Engineer: The target is the AbiEi antitoxin C-terminal domain-containing protein: MLTDVELLRRMERAPLRTARYADLEELGSNVWRALDRLAEQGAVARITKGVYTVPPAGEDGRTWKPTIEAAGLAVATARFGERNAILMGLGAARHWTAIPRAIAVTTVAVPELRQPVRLDGGGTVHMIPRDLDRVEAQLEDTELGEGLVTTPRQTMYDLLMRPNQGKLPDAARDAARNFRGQVSGDDLAEICEWYGRANDAVRDMVRDLRYGPFVA

The starting design is a 72-residue minibinder: SLSPVEAEARRTLRKYYRPPEVEALMALFSELVSEDPSDEGQEELGETLRRRTRRVMAAGGTFEDLAAALRR

Modelled complex:
Amino acid sequence: MLTDVELLRRMERAPLRTARYADLEELGSNVWRALDRLAEQGAVARITKGVYTVPPAGEDGRTWKPTIEAAGLAVATARFGERNAILMGLGAARHWTAIPRAIAVTTVAVPELRQPVRLDGGGTVHMIPRDLDRVEAQLEDTELGEGLVTTPRQTMYDLLMRPNQGKLPDAARDAARNFRGQVSGDDLAEICEWYGRANDAVRDMVRDLRYGPFVA
Amino acid sequence: SLSPVEAEARRTLRKYYRPPEVEALMALFSELVSEDPSDEGQEELGETLRRRTRRVMAAGGTFEDLAAALRR
């Protein structure tokens, strides 16, 4: 018989401390009741329909809610598996502090198309289908544990190439400009070479970063 | 100025390991590249790195497990 403590321990070991009810249900017939008890005690929190997380130490799951970026990455990782979801675009821009304030959307790269996810704590997670082997990412800390985030240069490239992916194109373009302190012209050019593509916005940014505004 | 195979290896390792571990594994990988710097040798080593990293991670392996696997 799976106890409430054993279920909690299993969830704490899950990637980003987050698991789908459907996957937990495979562990035993009483999982629904156990999750209800743990949620009532504040030991777990529902972050969206069918997805639960164990809050960071010292937090009460009845009142605490994760950032939209941590939650979005956690939901996508629970759906697709460890290392099979990557915080990108506006979400990665938040992580790298290129967007200074919380925003109501985030974006996560995933292997397959999925509908956007509305979070219980507010905000929308856009799941962007990509070939994850062709996305430059690195392992980063989130409040829920370790997860993948696109590198600063990959994030800048994505925001310039596809500013509409998070439905906030002006914020995406502004965030891309704010990466100037983190991404050199050579860094951005190397991503362009890796993909073999650059639109006008990316080409203009490479020129600005390398040569400054005096080279037309 | 990493070679293309070294740049790709770094992209792979950054998805599983923290910066100090990535740099340690890259130092080992670059030694292996220098042992057979031909284009064919480099391509085979790059494919081997990707395959072994995925296998080690699927088995729940550590940084040390991967370092040992690469030395073989």

Where do they meet?

Analyst: The binder's first helix and the following loop lie along target residues Leu132 to Asp141, a loop running into a strand. The target's Arg83, Glu146, Leu148, Arg153 and Trp194 flank this stretch. Every structure and binding effect described here is a computational prediction, not a measurement. Each step is compared with the parent sequence, meaning the best design so far.

Engineer: What does Lys15Arg do in helix 1?

Analyst: It ranks about level, so the parent sequence stays. Lys15 hydrogen-bonds to the backbone of target Leu132 and Val135, and through its own backbone to target Arg83, while resting against target Ala137 and Leu148. Arginine, also a long, positive hydrogen-bond donor, keeps everything but the Ala137 contact, which probably explains the tie.

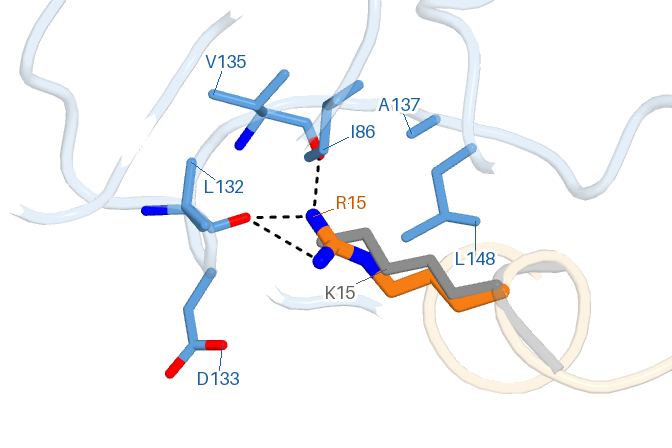
Lys15Arg, with the old side chain gray, the new one orange, and target residues including Leu132, Val135, Ala137 and Leu148 blue. Each close-up shows one of several predicted models, with close polar atoms joined by dashes; the discussion ignores those that don't recur across predictions.

Engineer: And Arg11Met, a turn earlier?

Analyst: That ranks far lower. Arg11 lies against target Glu136 and Trp194 and forms a salt bridge with the glutamate, though the target's positive Arg153 is close. Methionine removes that possible repulsion but also the bridge, and the binder has no reliable placement.

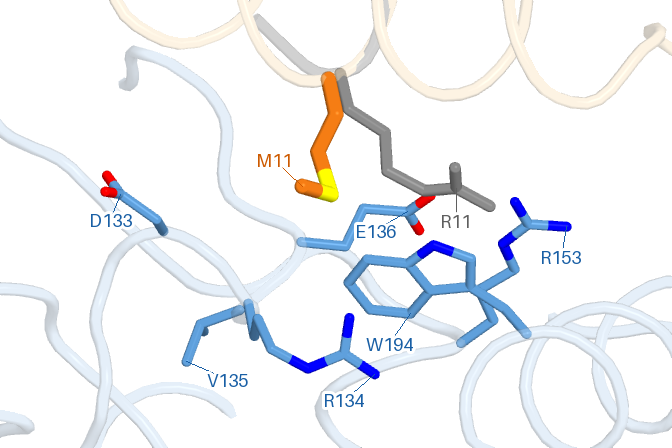
Arg11Met near target Glu136, Arg153 and Trp194.

Engineer: How does Arg11Ala fare?

Analyst: It is far inferior by the score. A methyl group offers neither the charge to pair with target Glu136 nor the reach to cover target Trp194, and no dependable complex is predicted.

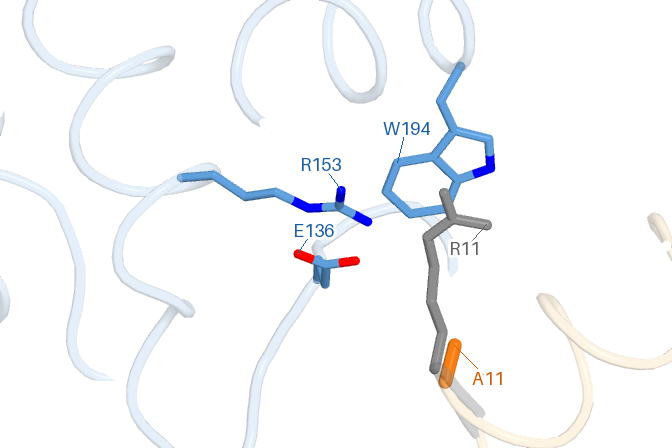
Arg11Ala with target Glu136, Arg153 and Trp194.

Engineer: What about Arg55Glu in helix 3?

Analyst: It ranks higher and enters the parent sequence. Neither side chain holds a lasting contact with the target, so the contacts don't explain the gain. Glutamate might ease repulsion in this arginine-rich stretch of the binder.

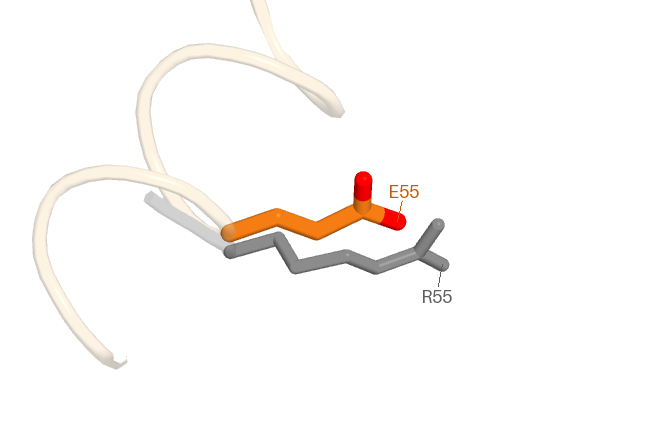
Arg55Glu, with no target residue near enough to draw.

Engineer: Where does Arg11Pro land?

Analyst: Far lower than the parent sequence. The model cannot settle on a bound arrangement. Proline gives up arginine's hold on target Glu136 and Trp194 and, lacking a backbone amide hydrogen, may also distort helix 1.

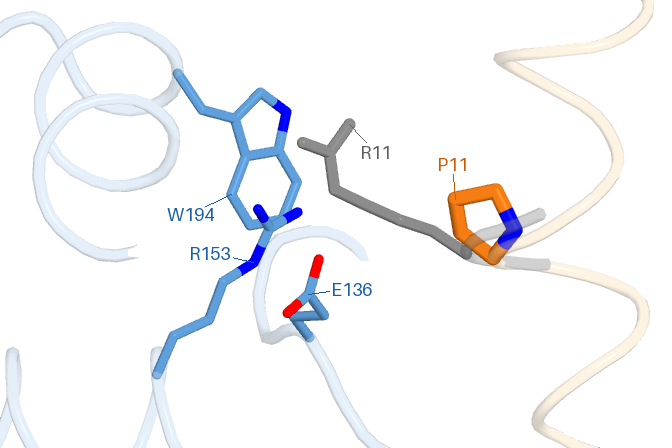
Arg11Pro beside target Glu136, Arg153 and Trp194.

Engineer: And Arg11Lys/Tyr16Phe/Arg54Lys together?

Analyst: By the score, that variant is far inferior. In the parent sequence, Arg11 pairs with target Glu136, Tyr16 leans on target Arg83, and Arg54 in helix 3 pairs with target Asp133. The replacements keep the charges and the ring but lose the guanidinium groups and the hydroxyl, and the docking becomes uncertain. No single one can be blamed.

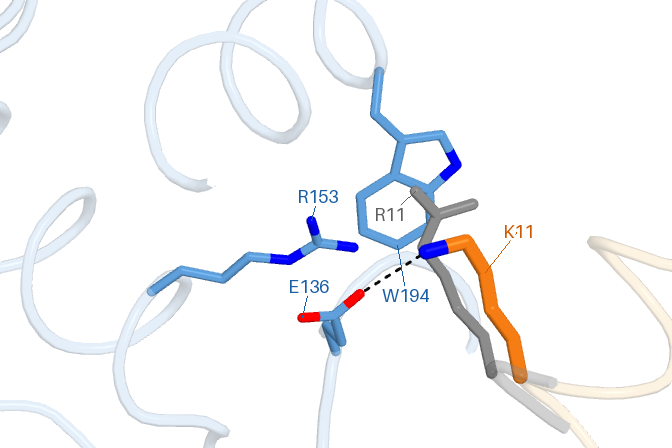
Arg11Lys with target Glu136, Arg153 and Trp194.

Engineer: What happens with Arg14Met in helix 1?

Analyst: It is superior by the score and is carried forward. Arg14 lies against target Gln138 and hydrogen-bonds to it, while its backbone bonds to that of target Leu139. Methionine loses the bond to Gln138 but keeps the packing and the backbone pairing. This suggests that a long, flexible side chain serves here without needing a charge.

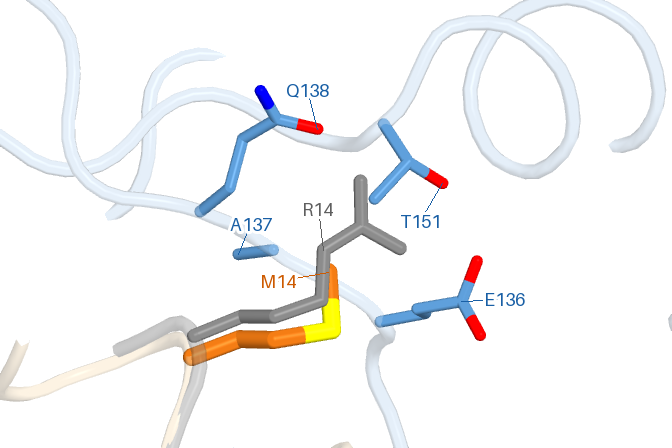
Arg14Met near target Glu136, Ala137, Gln138 and Thr151.

Engineer: How about Pro37Glu?

Analyst: The ranking is essentially unchanged, and proline stays. This binder loop position makes no persistent target contact with either residue, so the new charge appears to have no partner there.

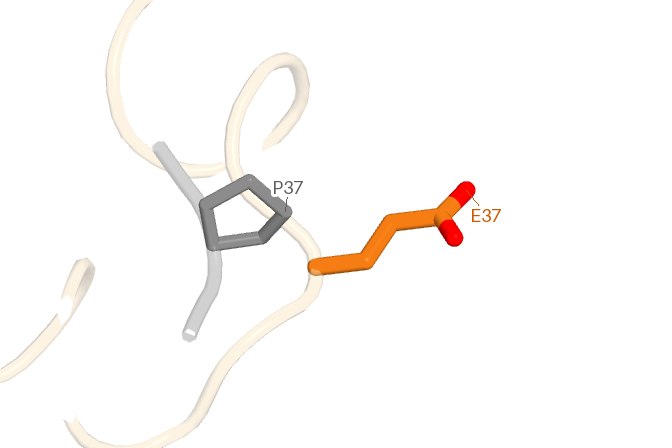
Pro37Glu, with no target residue in drawing range.

Engineer: What does Arg18Val do?

Analyst: It ranks far lower. From the loop after helix 1, Arg18 forms salt bridges with target Asp141 and Glu146 and lies against target Leu139 and Glu146. Short, neutral valine cannot engage that acidic pair, the likely reason no trustworthy complex emerges.

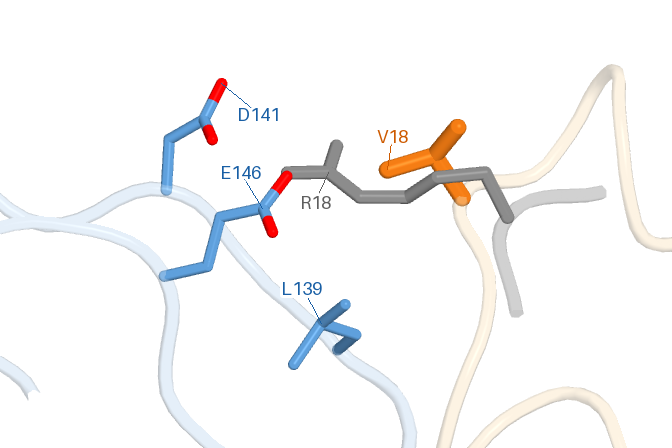
Arg18Val with target Leu139, Asp141 and Glu146.

Engineer: And Tyr17Asp in the same loop?

Analyst: That step is far inferior by the score. Tyr17 only grazes target Leu139, which hardly explains why the binder's placement becomes unreliable. Aspartate may be repelled by the target's nearby acidic residues, or the ring may support the binder's own loop.

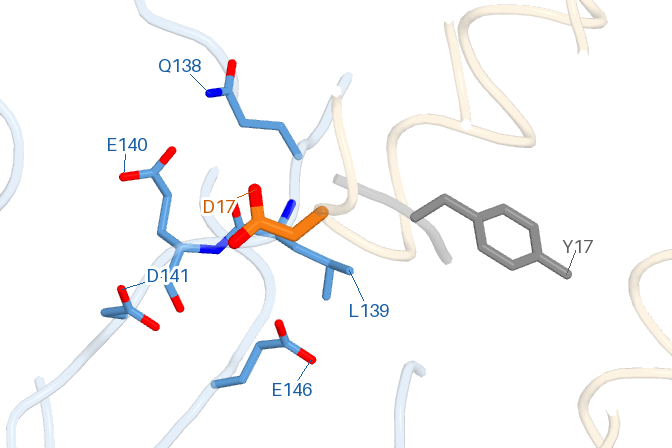
Tyr17Asp laid onto the earlier design's pose, near target Leu139, Glu140, Asp141 and Glu146.

Engineer: What comes of Glu8Phe in helix 1?

Analyst: It roughly ties with the parent sequence and is not kept. Glu8's hydrogen bond to target Trp194 disappears, and phenylalanine finds no stable contact. Meanwhile the salt bridge from binder Arg54 to target Asp133, absent in the current parent sequence, returns. The hydrogen bond may be dispensable, or the two changes may cancel.

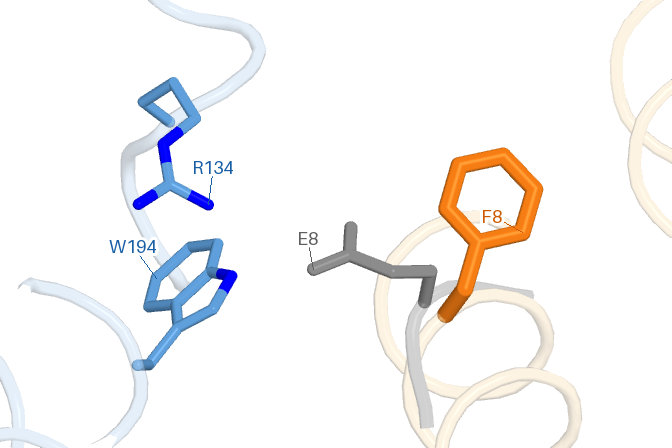
Glu8Phe near target Arg134 and Trp194.

Engineer: And Gln42Ser in helix 3?

Analyst: It ranks about the same, so glutamine remains. Neither residue consistently reaches the target. Binder Arg54 again picks up target Asp133 without a gain in rank, suggesting that this bridge adds little.

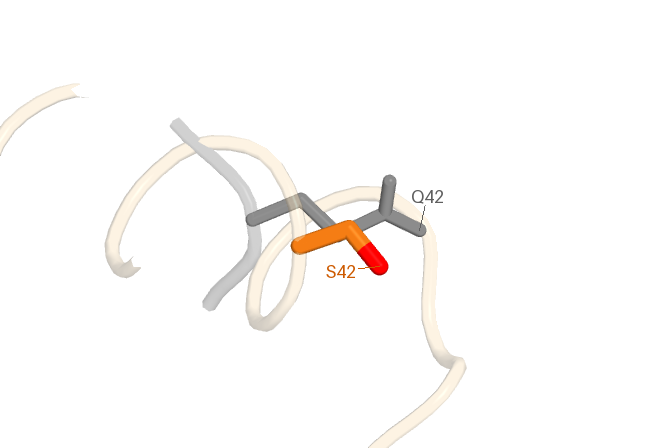
Gln42Ser, with no target residue close enough to show.

Engineer: How does Arg11Tyr compare?

Analyst: It ranks far lower. Tyrosine rests against target Arg134, Val135, Glu136 and Trp194 but forms no salt bridge. Its neighbours adjust: binder Ala7 now meets target Trp194, and binder Met14 meets target Glu136 and Ala137. However, the binder loses Glu8's hydrogen bond to target Trp194, Met14's backbone bond to target Leu139, and Lys15's contact with target Ala137. Extra packing apparently cannot replace the polar interactions.

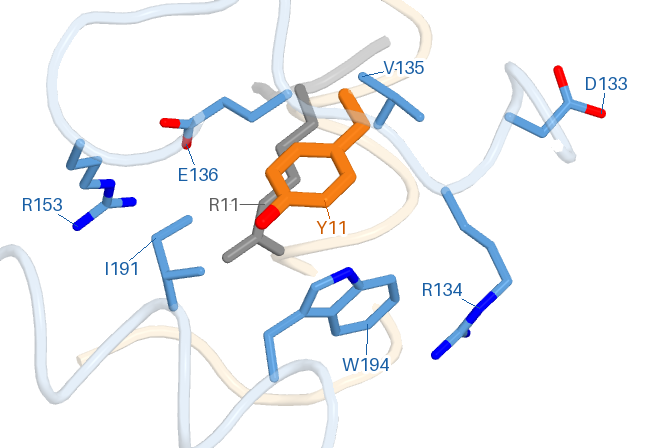
Arg11Tyr among target Arg134, Val135, Glu136, Arg153 and Trp194.

Engineer: What about Arg11Trp/Lys15Val/Tyr17Val?

Analyst: The combination is far inferior by the score, with no convincing bound structure. It removes the charge that pairs with target Glu136, the amine that can reach the backbone of target Leu132 and Val135, and the ring that brushes target Leu139. Any of these could contribute.

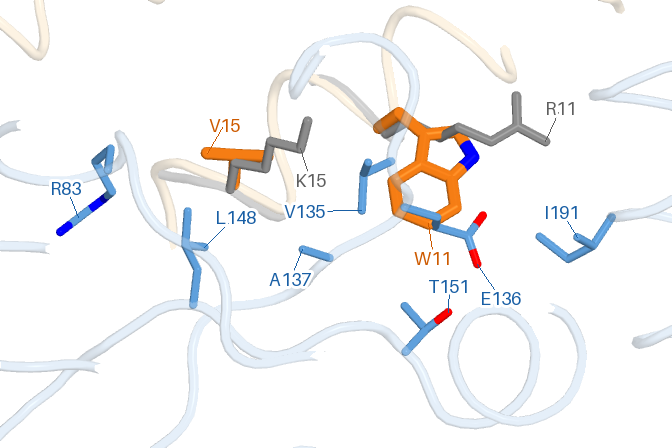
Lys15Val and Arg11Trp laid onto the earlier design's pose, near target Arg83, Val135, Glu136, Ala137 and Leu148.

Engineer: And Asp36Arg/Met57Ala/Phe63Ala?

Analyst: This variant ranks higher and becomes the parent sequence. Binder positions 36, in a loop, and 63, in helix 4, have no sustained target contact before or after. Position 57 in helix 3 just skims target Arg83 either way. The contacts don't explain the gain, and none of the three can be credited alone.

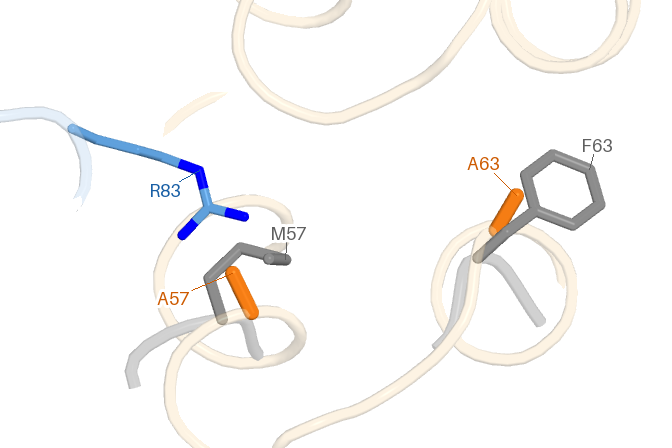
Met57Ala and Phe63Ala with target Arg83.

Engineer: What does Lys15Phe do?

Analyst: It ranks lower, so lysine stays. Phenylalanine retains the backbone bond to target Arg83 and the packing against target Ala137 and Leu148, and adds target Ile86. But its ring cannot donate hydrogen bonds to the backbone of target Leu132 and Val135. Since arginine keeps those bonds and ties, they seem to matter more than added hydrophobic contact.

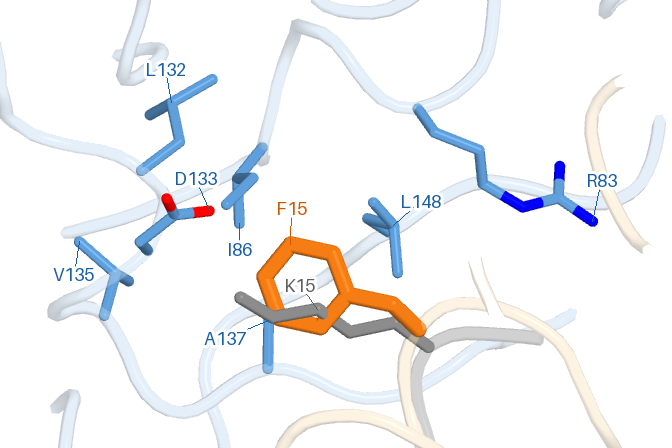
Lys15Phe among target Arg83, Ile86, Leu132, Val135, Ala137 and Leu148.

Engineer: Which design is best overall?

Analyst: The one carrying Arg14Met/Asp36Arg/Arg55Glu/Met57Ala/Phe63Ala, which ranks far higher than the start and has a confidently predicted interface: SLSPVEAEARRTLMKYYRPPEVEALMALFSELVSERPSDEGQEELGETLRRRTREVAAAGGTAEDLAAALRR

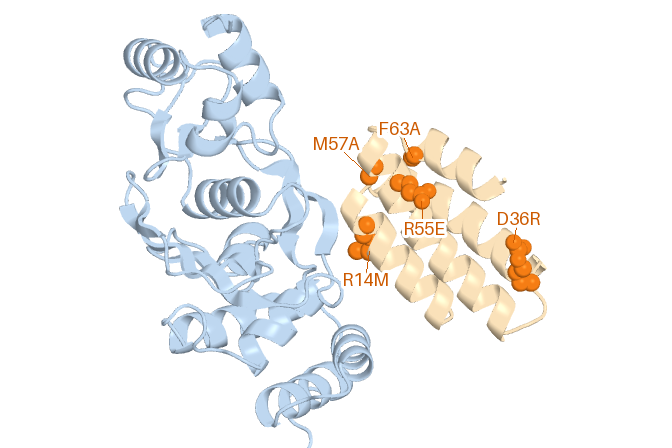
The whole final complex, with the target pale blue, the binder pale orange, and side chains that differ from the start as orange spheres.

Engineer: So what does this target want from a binder?

Analyst: The predictions favor three positive side chains. Arg11 pairs with target Glu136 beside Trp194, lysine or arginine at 15 donates hydrogen bonds to the target backbone at Leu132 and Val135, and Arg18 bridges to target Asp141 and Glu146. At binder position 14 they prefer methionine to arginine, lying against target Gln138 with its backbone bonded to target Leu139. The binder's Tyr16 rests on target Arg83 but is never varied alone, while its Glu8 and the Arg54 bridge look less important.

Away from the main contacts, they favor Glu55 and the combined Asp36Arg/Met57Ala/Phe63Ala, for unclear reasons. They disfavor aspartate in place of binder Tyr17, and neutral replacements at 11, 15 or 18, even aromatic ones that add packing.